Side-chain replacements in a minibinder against ClpS

ClpS is a bacterial adaptor protein that delivers substrates to the ATP-dependent Clp protease. The site considered here is one face of a helix, with a neighboring strand alongside it.

Target sequence: MAAVSLHRASSAGRPETIDSSRRDFGWRTILFNCDCHSFQQVAFQLVKAIRCDFQRGLALANVVHLTGSATVFKGSRERCEAVSEVLGAIGLRVTVDQ

Starting minibinder, 74 residues: SRAARIRALIAKMREFIRNYRAGLNDDESFRIIMRYIRRQSRELGLSMEDFIARYREETGDAEAAALIRKFDAQ

Predicted complex (target, then binder):
Amino acid sequence: MAAVSLHRASSAGRPETIDSSRRDFGWRTILFNCDCHSFQQVAFQLVKAIRCDFQRGLALANVVHLTGSATVFKGSRERCEAVSEVLGAIGLRVTVDQ
Amino acid sequence: SRAARIRALIAKMREFIRNYRAGLNDDESFRIIMRYIRRQSRELGLSMEDFIARYREETGDAEAAALIRKFDAQ
């Protein structure tokens, strides 16, 4: 019985016992390797997107190349999506997930 | 094969170390690839101690093996 439960609704509502994954932390922006951009282009875009220095952007681009993909930013959904938009503006493949 | 996957993993780390020594990568990127190496080693049933030993044996690079151990450790 969930008489006072404002959080136990079915699919339409937000039941109290349903996973509280609405926390705005733990989101991540994942950058995938591609051969369509130079490391310098990727590094520059990372500087713009996550506000790192250029050498760190180069290092991250190289790691993505070696491993196929890497998390380049963690934070709120809105911040991760903003990073994804900046990276995507030059055609880089990016996803945001939790 | 498992053996081939282990050799490929060592090759990736070897290329990373070469770039690290050349100043292309930094300590932060080393930590990132270490997480990847740990995950891949676990999937292959390989402890990090065993990975480092195989790396040293295959590459002959004791200094790189010590560097990997440093970032894996404590």

The binder's first helix lays E15 and F16 against target L66, whose backbone accepts a hydrogen bond from binder K12. A loop passes target Q55, and the second helix runs along target R56, A59, V63 and T67. All structures and binding effects here are computed, so experiments might show something different. Each mutant is made from and compared with the parent, meaning the best design so far.

What does E15->K/D26->P/I32->T do to binding, given that E15 rests on target L66, D26 grazes target R56 and A59, and I32 sits against target V63? It impairs predicted binding, so the starting design remains the parent. No reliable bound structure emerges, but the smaller, more polar threonine may cover V63 less well.

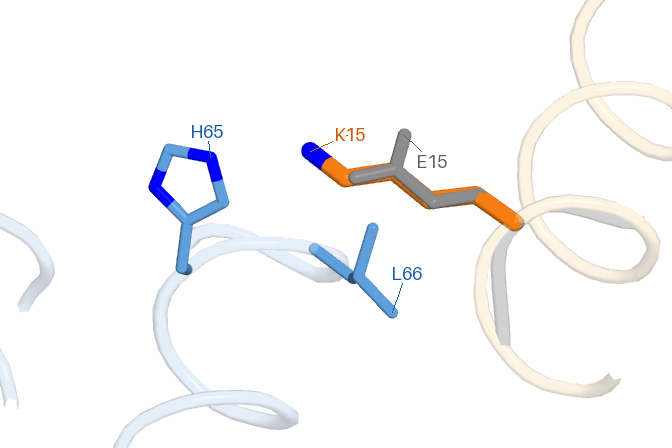
E15->K overlaid on the parent's pose near target H65 and L66, with the old side chain gray, the new one orange and target residues blue. Here and below, any dashes link polar atoms that lie close in one sampled model; some don't hold up in repeat predictions, and the text doesn't count them.

Should E15->D/E28->R be avoided, when E15 lies against target L66 and E28 forms a salt bridge with target R56? Yes, modelled binding drops. The new contacts are uncertain, though swapping an acid for arginine beside R56 plausibly turns attraction into repulsion.

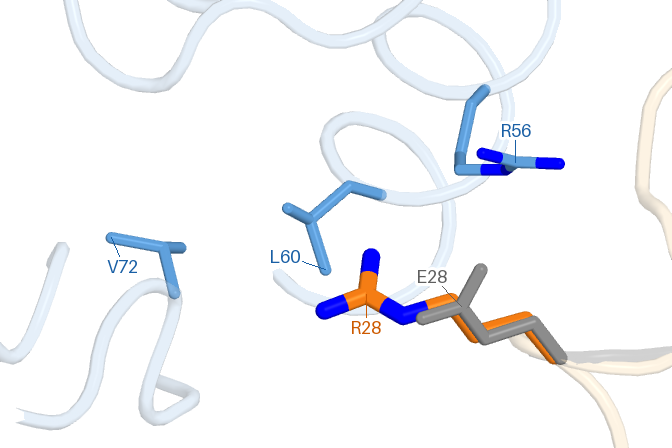
E28->R overlaid on the parent's pose, with target R56, L60 and V72.

Does F16->Y/I32->L/Y36->H sacrifice binding strength, where F16 covers target V63 and L66, I32 also meets V63, and Y36 leans on target T67? Yes, predicted strength is lost. The model cannot place this mutant with confidence. An added hydroxyl at position 16 may suit the nonpolar patch poorly, but any of the three replacements could be responsible.

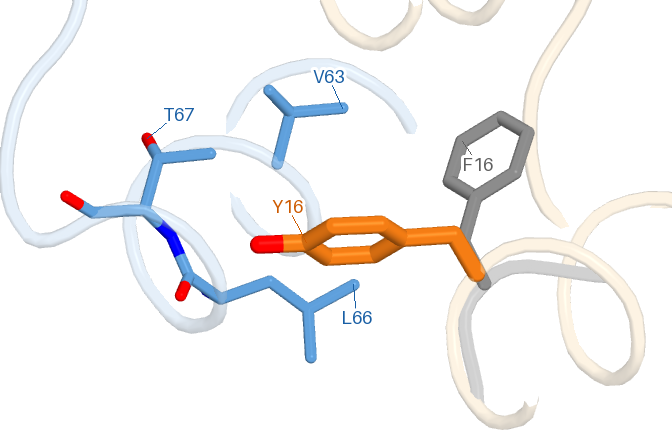
F16->Y overlaid on the parent's pose, with target V63, L66 and T67.

Binder L24 brushes target A59 and N62, while I32 rests on target V63. Does L24->N/I32->F enhance binding? No, it reduces computed binding and leaves the pose in doubt. An aromatic ring may be too bulky for the space beside V63.

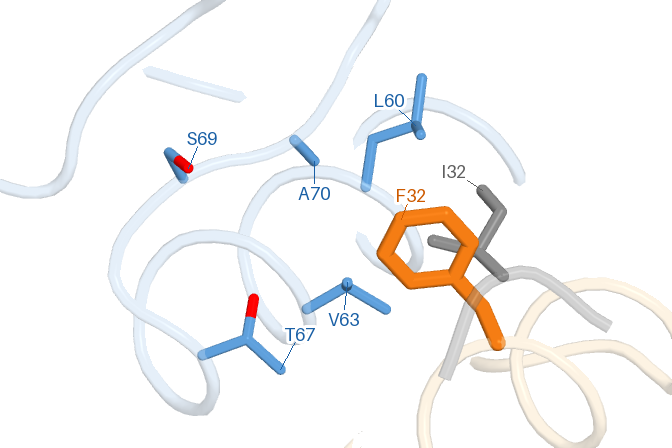
I32->F with target L60, V63, T67, S69 and A70.

Does N25->W/S29->Q leave affinity intact, with N25 skimming target A59 and N62 and S29 sitting against A59? No, predicted affinity drops. There is no dependable structure to inspect, but both side chains grow and could hold the binder away from the target helix.

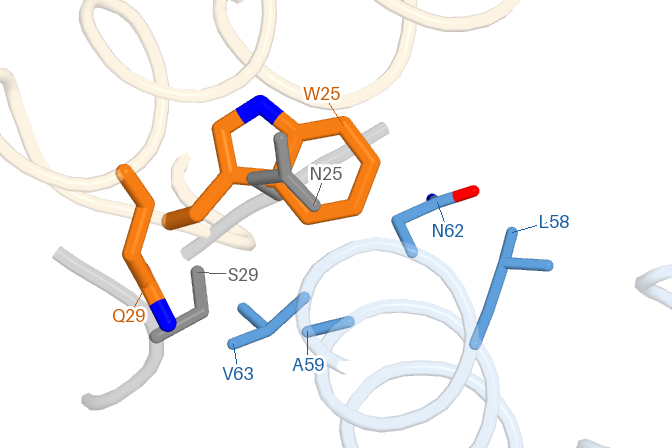
N25->W/S29->Q with target L58, A59, N62 and V63.

Binder K12 hydrogen-bonds to the backbone of target L66, and D26 lightly touches target R56 and A59. Weaker or stronger: the binder with K12->R/D26->S? Weaker, the model predicts, with no settled pose. Arginine keeps the charge but may miss the backbone bond, while serine removes an acid near R56.

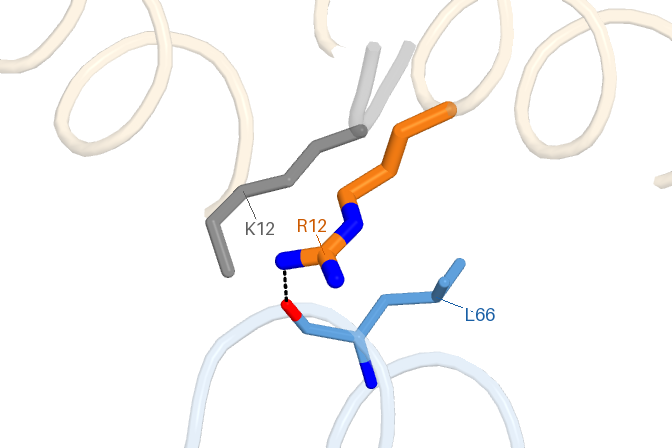
K12->R with target L66.

How does L24->H/D26->Q/I32->Y affect binding, when L24 and D26 make only glancing contacts around target A59 and I32 meets target V63? It impairs modelled binding. The placement is unreliable, though a second setback involving a ring at position 32 is consistent with crowding there.

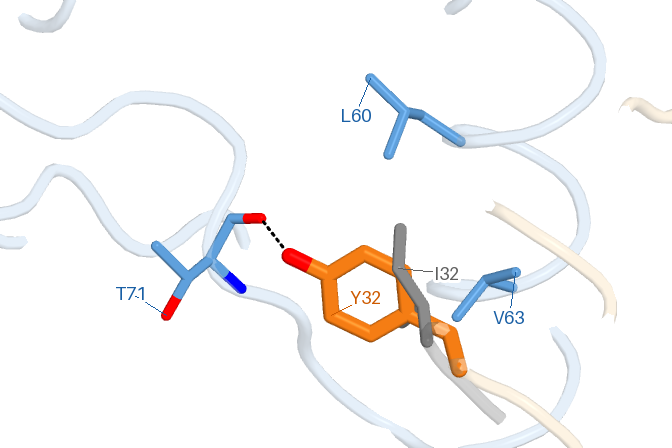
I32->Y with target L60, V63 and T71.

Should L24->G/I32->L/R35->H be avoided, given that L24 grazes target A59 and N62, I32 rests on target V63, and R35 has no lasting target contact? No, it boosts predicted binding, and this mutant becomes the parent. The backbone of G24 hydrogen-bonds to target Q55, L32 lightly touches target R56, L60, V63 and T71, and H35 still has no steady partner. Glycine's flexibility may let the loop settle against Q55, although no replacement can be credited alone. In this design the salt bridge to target R56 comes from binder D26 instead of E28.

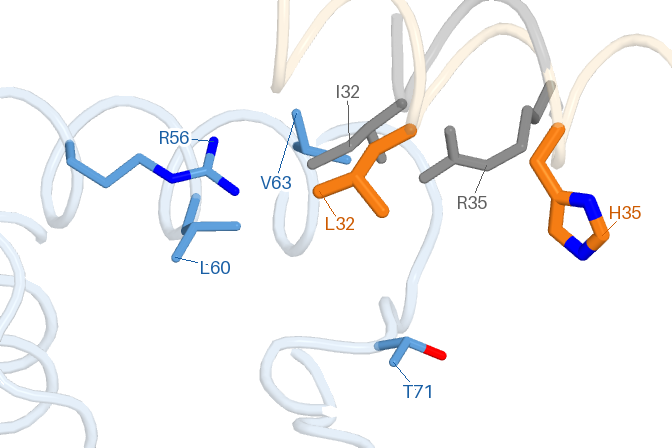
I32->L/R35->H with target R56, L60, V63 and T71.

Does K12->W/I33->T cost binding strength, where K12 bonds to the backbone of target L66 and I33 lies against target T67? Yes, predicted strength falls sharply, and no credible pose remains. Tryptophan probably cannot reproduce the bond made by lysine's flexible tip, and threonine offers less surface for packing.

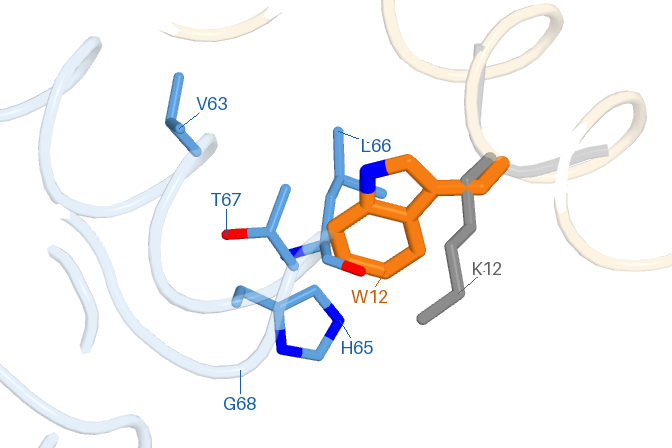
K12->W overlaid on the parent's pose, with target V63, H65, L66, T67 and G68.

The backbone of binder G24 bonds to target Q55, E28 brushes target R56, and S29 skims target R56, A59 and V63. Does G24->I/E28->Y/S29->F enhance binding? No, it greatly reduces computed binding. The contacts are unresolved, but three larger side chains could restrict the loop and crowd the target helix.

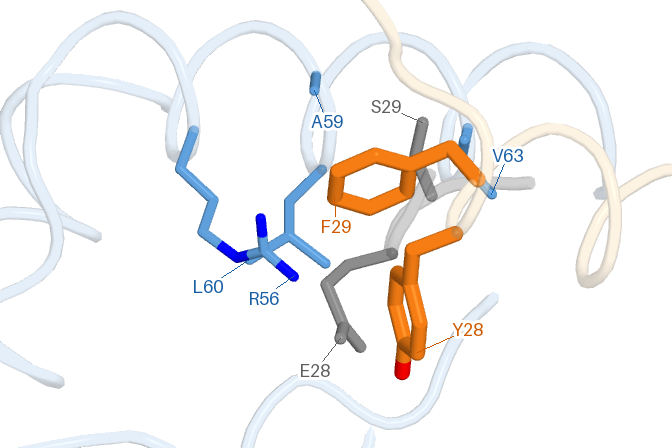
E28->Y/S29->F with target R56, A59, L60 and V63.

Does affinity survive F16->M/D26->E, with F16 resting on target L66 and D26 paired with target R56? No, predicted affinity drops steeply, and the bound arrangement is unclear. One position stays hydrophobic and the other acidic, which suggests that shape or reach matters at one or both.

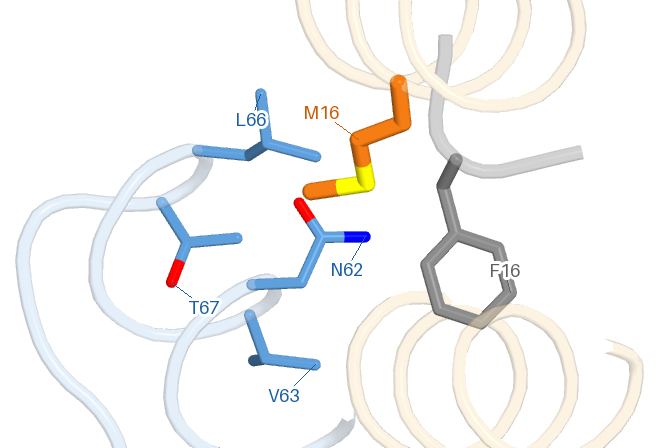
F16->M with target N62, V63, L66 and T67.

Binder F16 contacts target L66, G23 just reaches target Q55, and S29 grazes target R56, A59 and V63. Is the binder weaker or stronger with F16->M/G23->Q/S29->F? Far weaker, by prediction, and without a trustworthy pose. Losing the ring at 16, losing a flexible glycine and adding bulk at 29 are all possible causes.

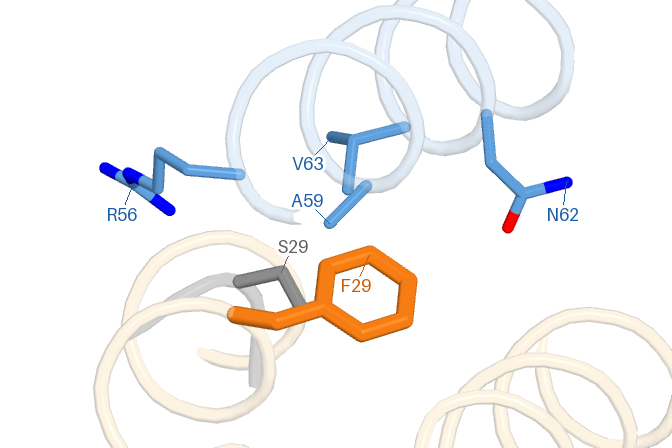
S29->F overlaid on the parent's pose, with target R56, A59, N62 and V63.

What about N19->S/S29->V, where N19 lightly touches target N62 and S29 skims target R56, A59 and V63? It severely impairs modelled binding. With the structure uncertain, one reading is that even valine is too broad at 29, and another is that serine at 19 falls short of N62.

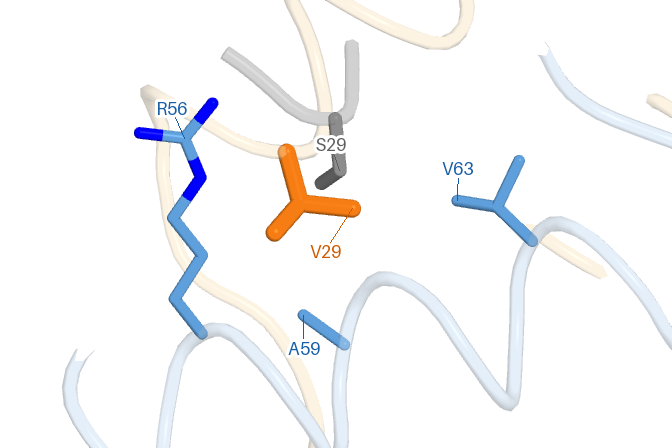
S29->V with target R56, A59 and V63.

Is G24->N/S29->A one to avoid, when G24 bonds through its backbone to target Q55 and S29 brushes target R56, A59 and V63? No, it greatly boosts predicted binding and gives the new parent. N24 settles against Q55 and A29 against A59. Binder N19 now presses on target N62 and binder D26 on target R56 and A59, while binder N25 loses a hydrogen bond to N62. Alanine is small, nonpolar and comfortable in a helix, so it may allow a closer fit. Its effect cannot be separated from that of N24, which appears earlier in a losing mutant alongside I32->F.

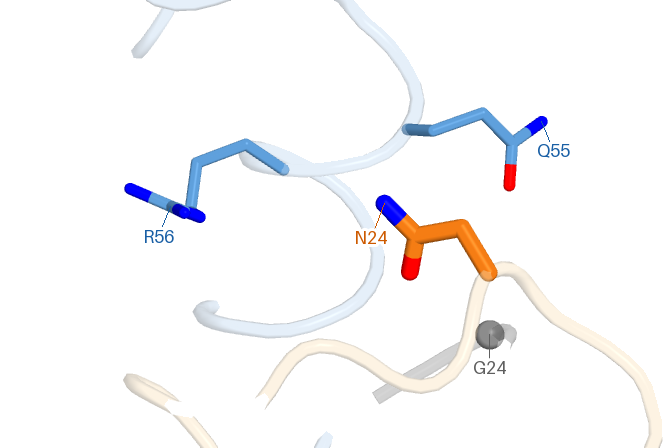
G24->N with target Q55 and R56.

Binder N24 rests on target Q55, D26 lies against target A59 and forms a salt bridge with target R56, and E28 also meets R56. Does N24->D/D26->E/E28->K sacrifice binding strength? Yes, a great deal of predicted strength is lost, and the pose is undetermined. Lysine may repel R56, and the longer acid at 26 may disturb the bridge.

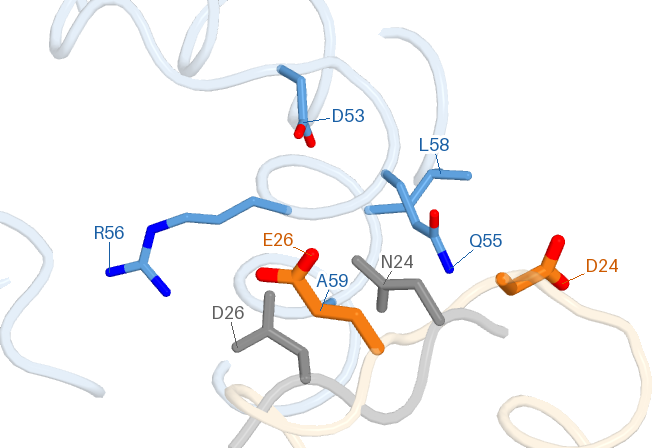
N24->D/D26->E with target D53, Q55, R56, L58 and A59.

Does E15->V/I33->M enhance binding, where E15 lies on target L66 and I33 on target T67? Yes, it enhances computed binding, and both replacements pass into the parent. V15 and M33 keep the same partners, so the contacts alone do not explain the gain. Valine may be a better neighbor for leucine than a charged glutamate is, and flexible methionine may fit T67 more closely.

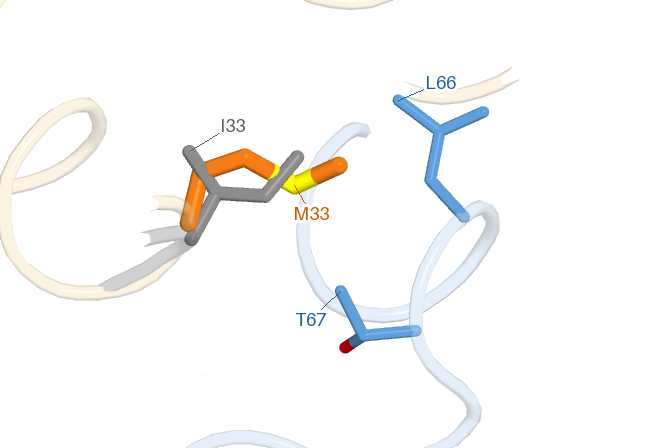
I33->M with target L66 and T67.

Does A29->P/M33->Y leave affinity intact, with A29 set against target A59 and M33 against target T67? No, expected affinity falls a long way. The model finds no convincing complex, perhaps because proline distorts the second helix or tyrosine is too bulky beside T67.

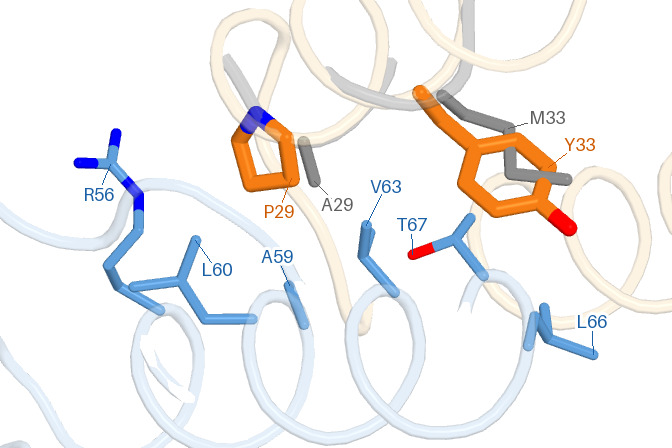
A29->P/M33->Y overlaid on the parent's pose, with target R56, A59, L60, V63, L66 and T67.

Binder V15 contacts target L66, and L32 sits loosely among target L60, V63, A70 and T71. Weaker or stronger: the binder with V15->I/L32->K? Much weaker in the prediction, with no clear placement. A charge in those largely nonpolar surroundings is a likely penalty, though the larger residue at 15 may contribute.

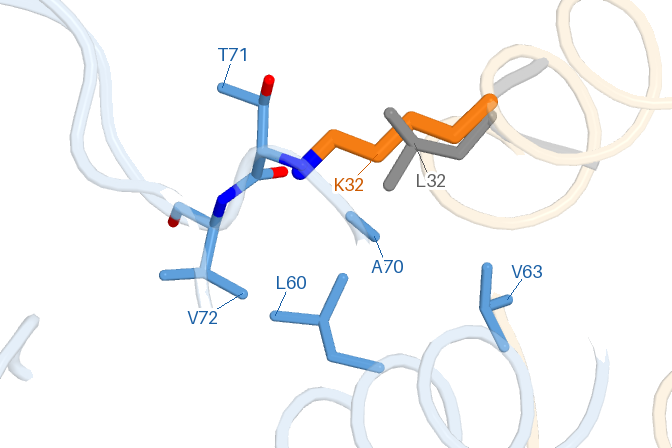
L32->K overlaid on the parent's pose, with target L60, V63, A70, T71 and V72.

Binder F16 covers target V63 and L66, E28 grazes target R56, and L32 brushes target L60, V63, A70 and T71. What does F16->W/E28->M/L32->I do to binding? It strongly impairs predicted binding. The new contacts cannot be read reliably, but tryptophan may overfill its space, and methionine removes a negative charge near R56.

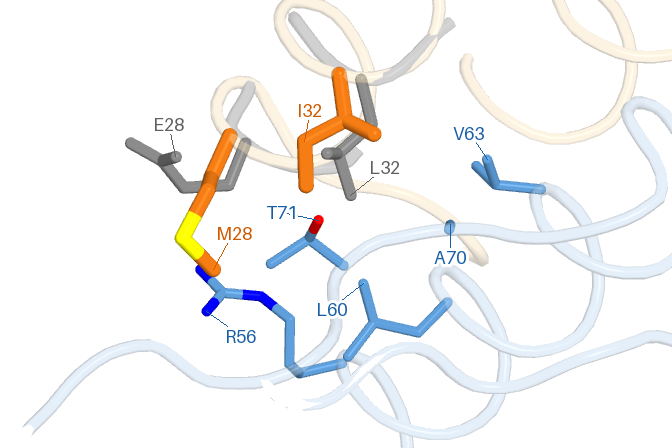
E28->M/L32->I overlaid on the parent's pose, with target R56, L60, V63, A70 and T71.

The best design overall differs from the start by E15->V/L24->N/S29->A/I32->L/I33->M/R35->H. It is predicted to bind far better, and its interface is modelled with confidence.

Final sequence: SRAARIRALIAKMRVFIRNYRAGNNDDEAFRLMMHYIRRQSRELGLSMEDFIARYREETGDAEAAALIRKFDAQ

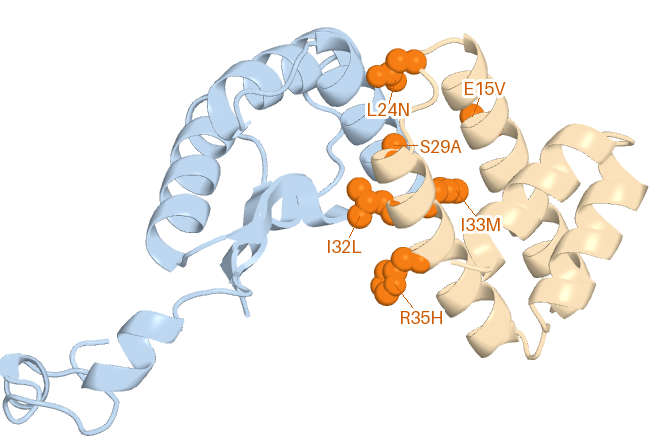
The whole final complex, with the target pale blue, the binder pale orange and the side chains that differ from the start as orange spheres.

What does ClpS want from a binder? Every mutant combines replacements, so preferences at single positions are inferences. On the binder's first helix, the predictions favor K12 bonding to the backbone of target L66, nonpolar V15 against L66, the ring of F16 across target V63 and L66, and the amide of N19 bonding to target N62. In the loop, they favor N24 against target Q55 and a short acid, D26, paired with target R56. On the second helix, they favor small A29 opposite target A59, aliphatic L32 near target L60 and V63, and M33 and Y36 against target T67. Binder H35 is carried along without an evident role.

The predictions disfavor mutants that put a positive charge at binder position 28 near target R56, a bulky or branched residue or proline at 29, or an aromatic, polar or charged residue at 32. Every mutant that replaces binder K12, F16 or D26 also fares worse, even when the replacement is conservative, so the predictions favor keeping all three.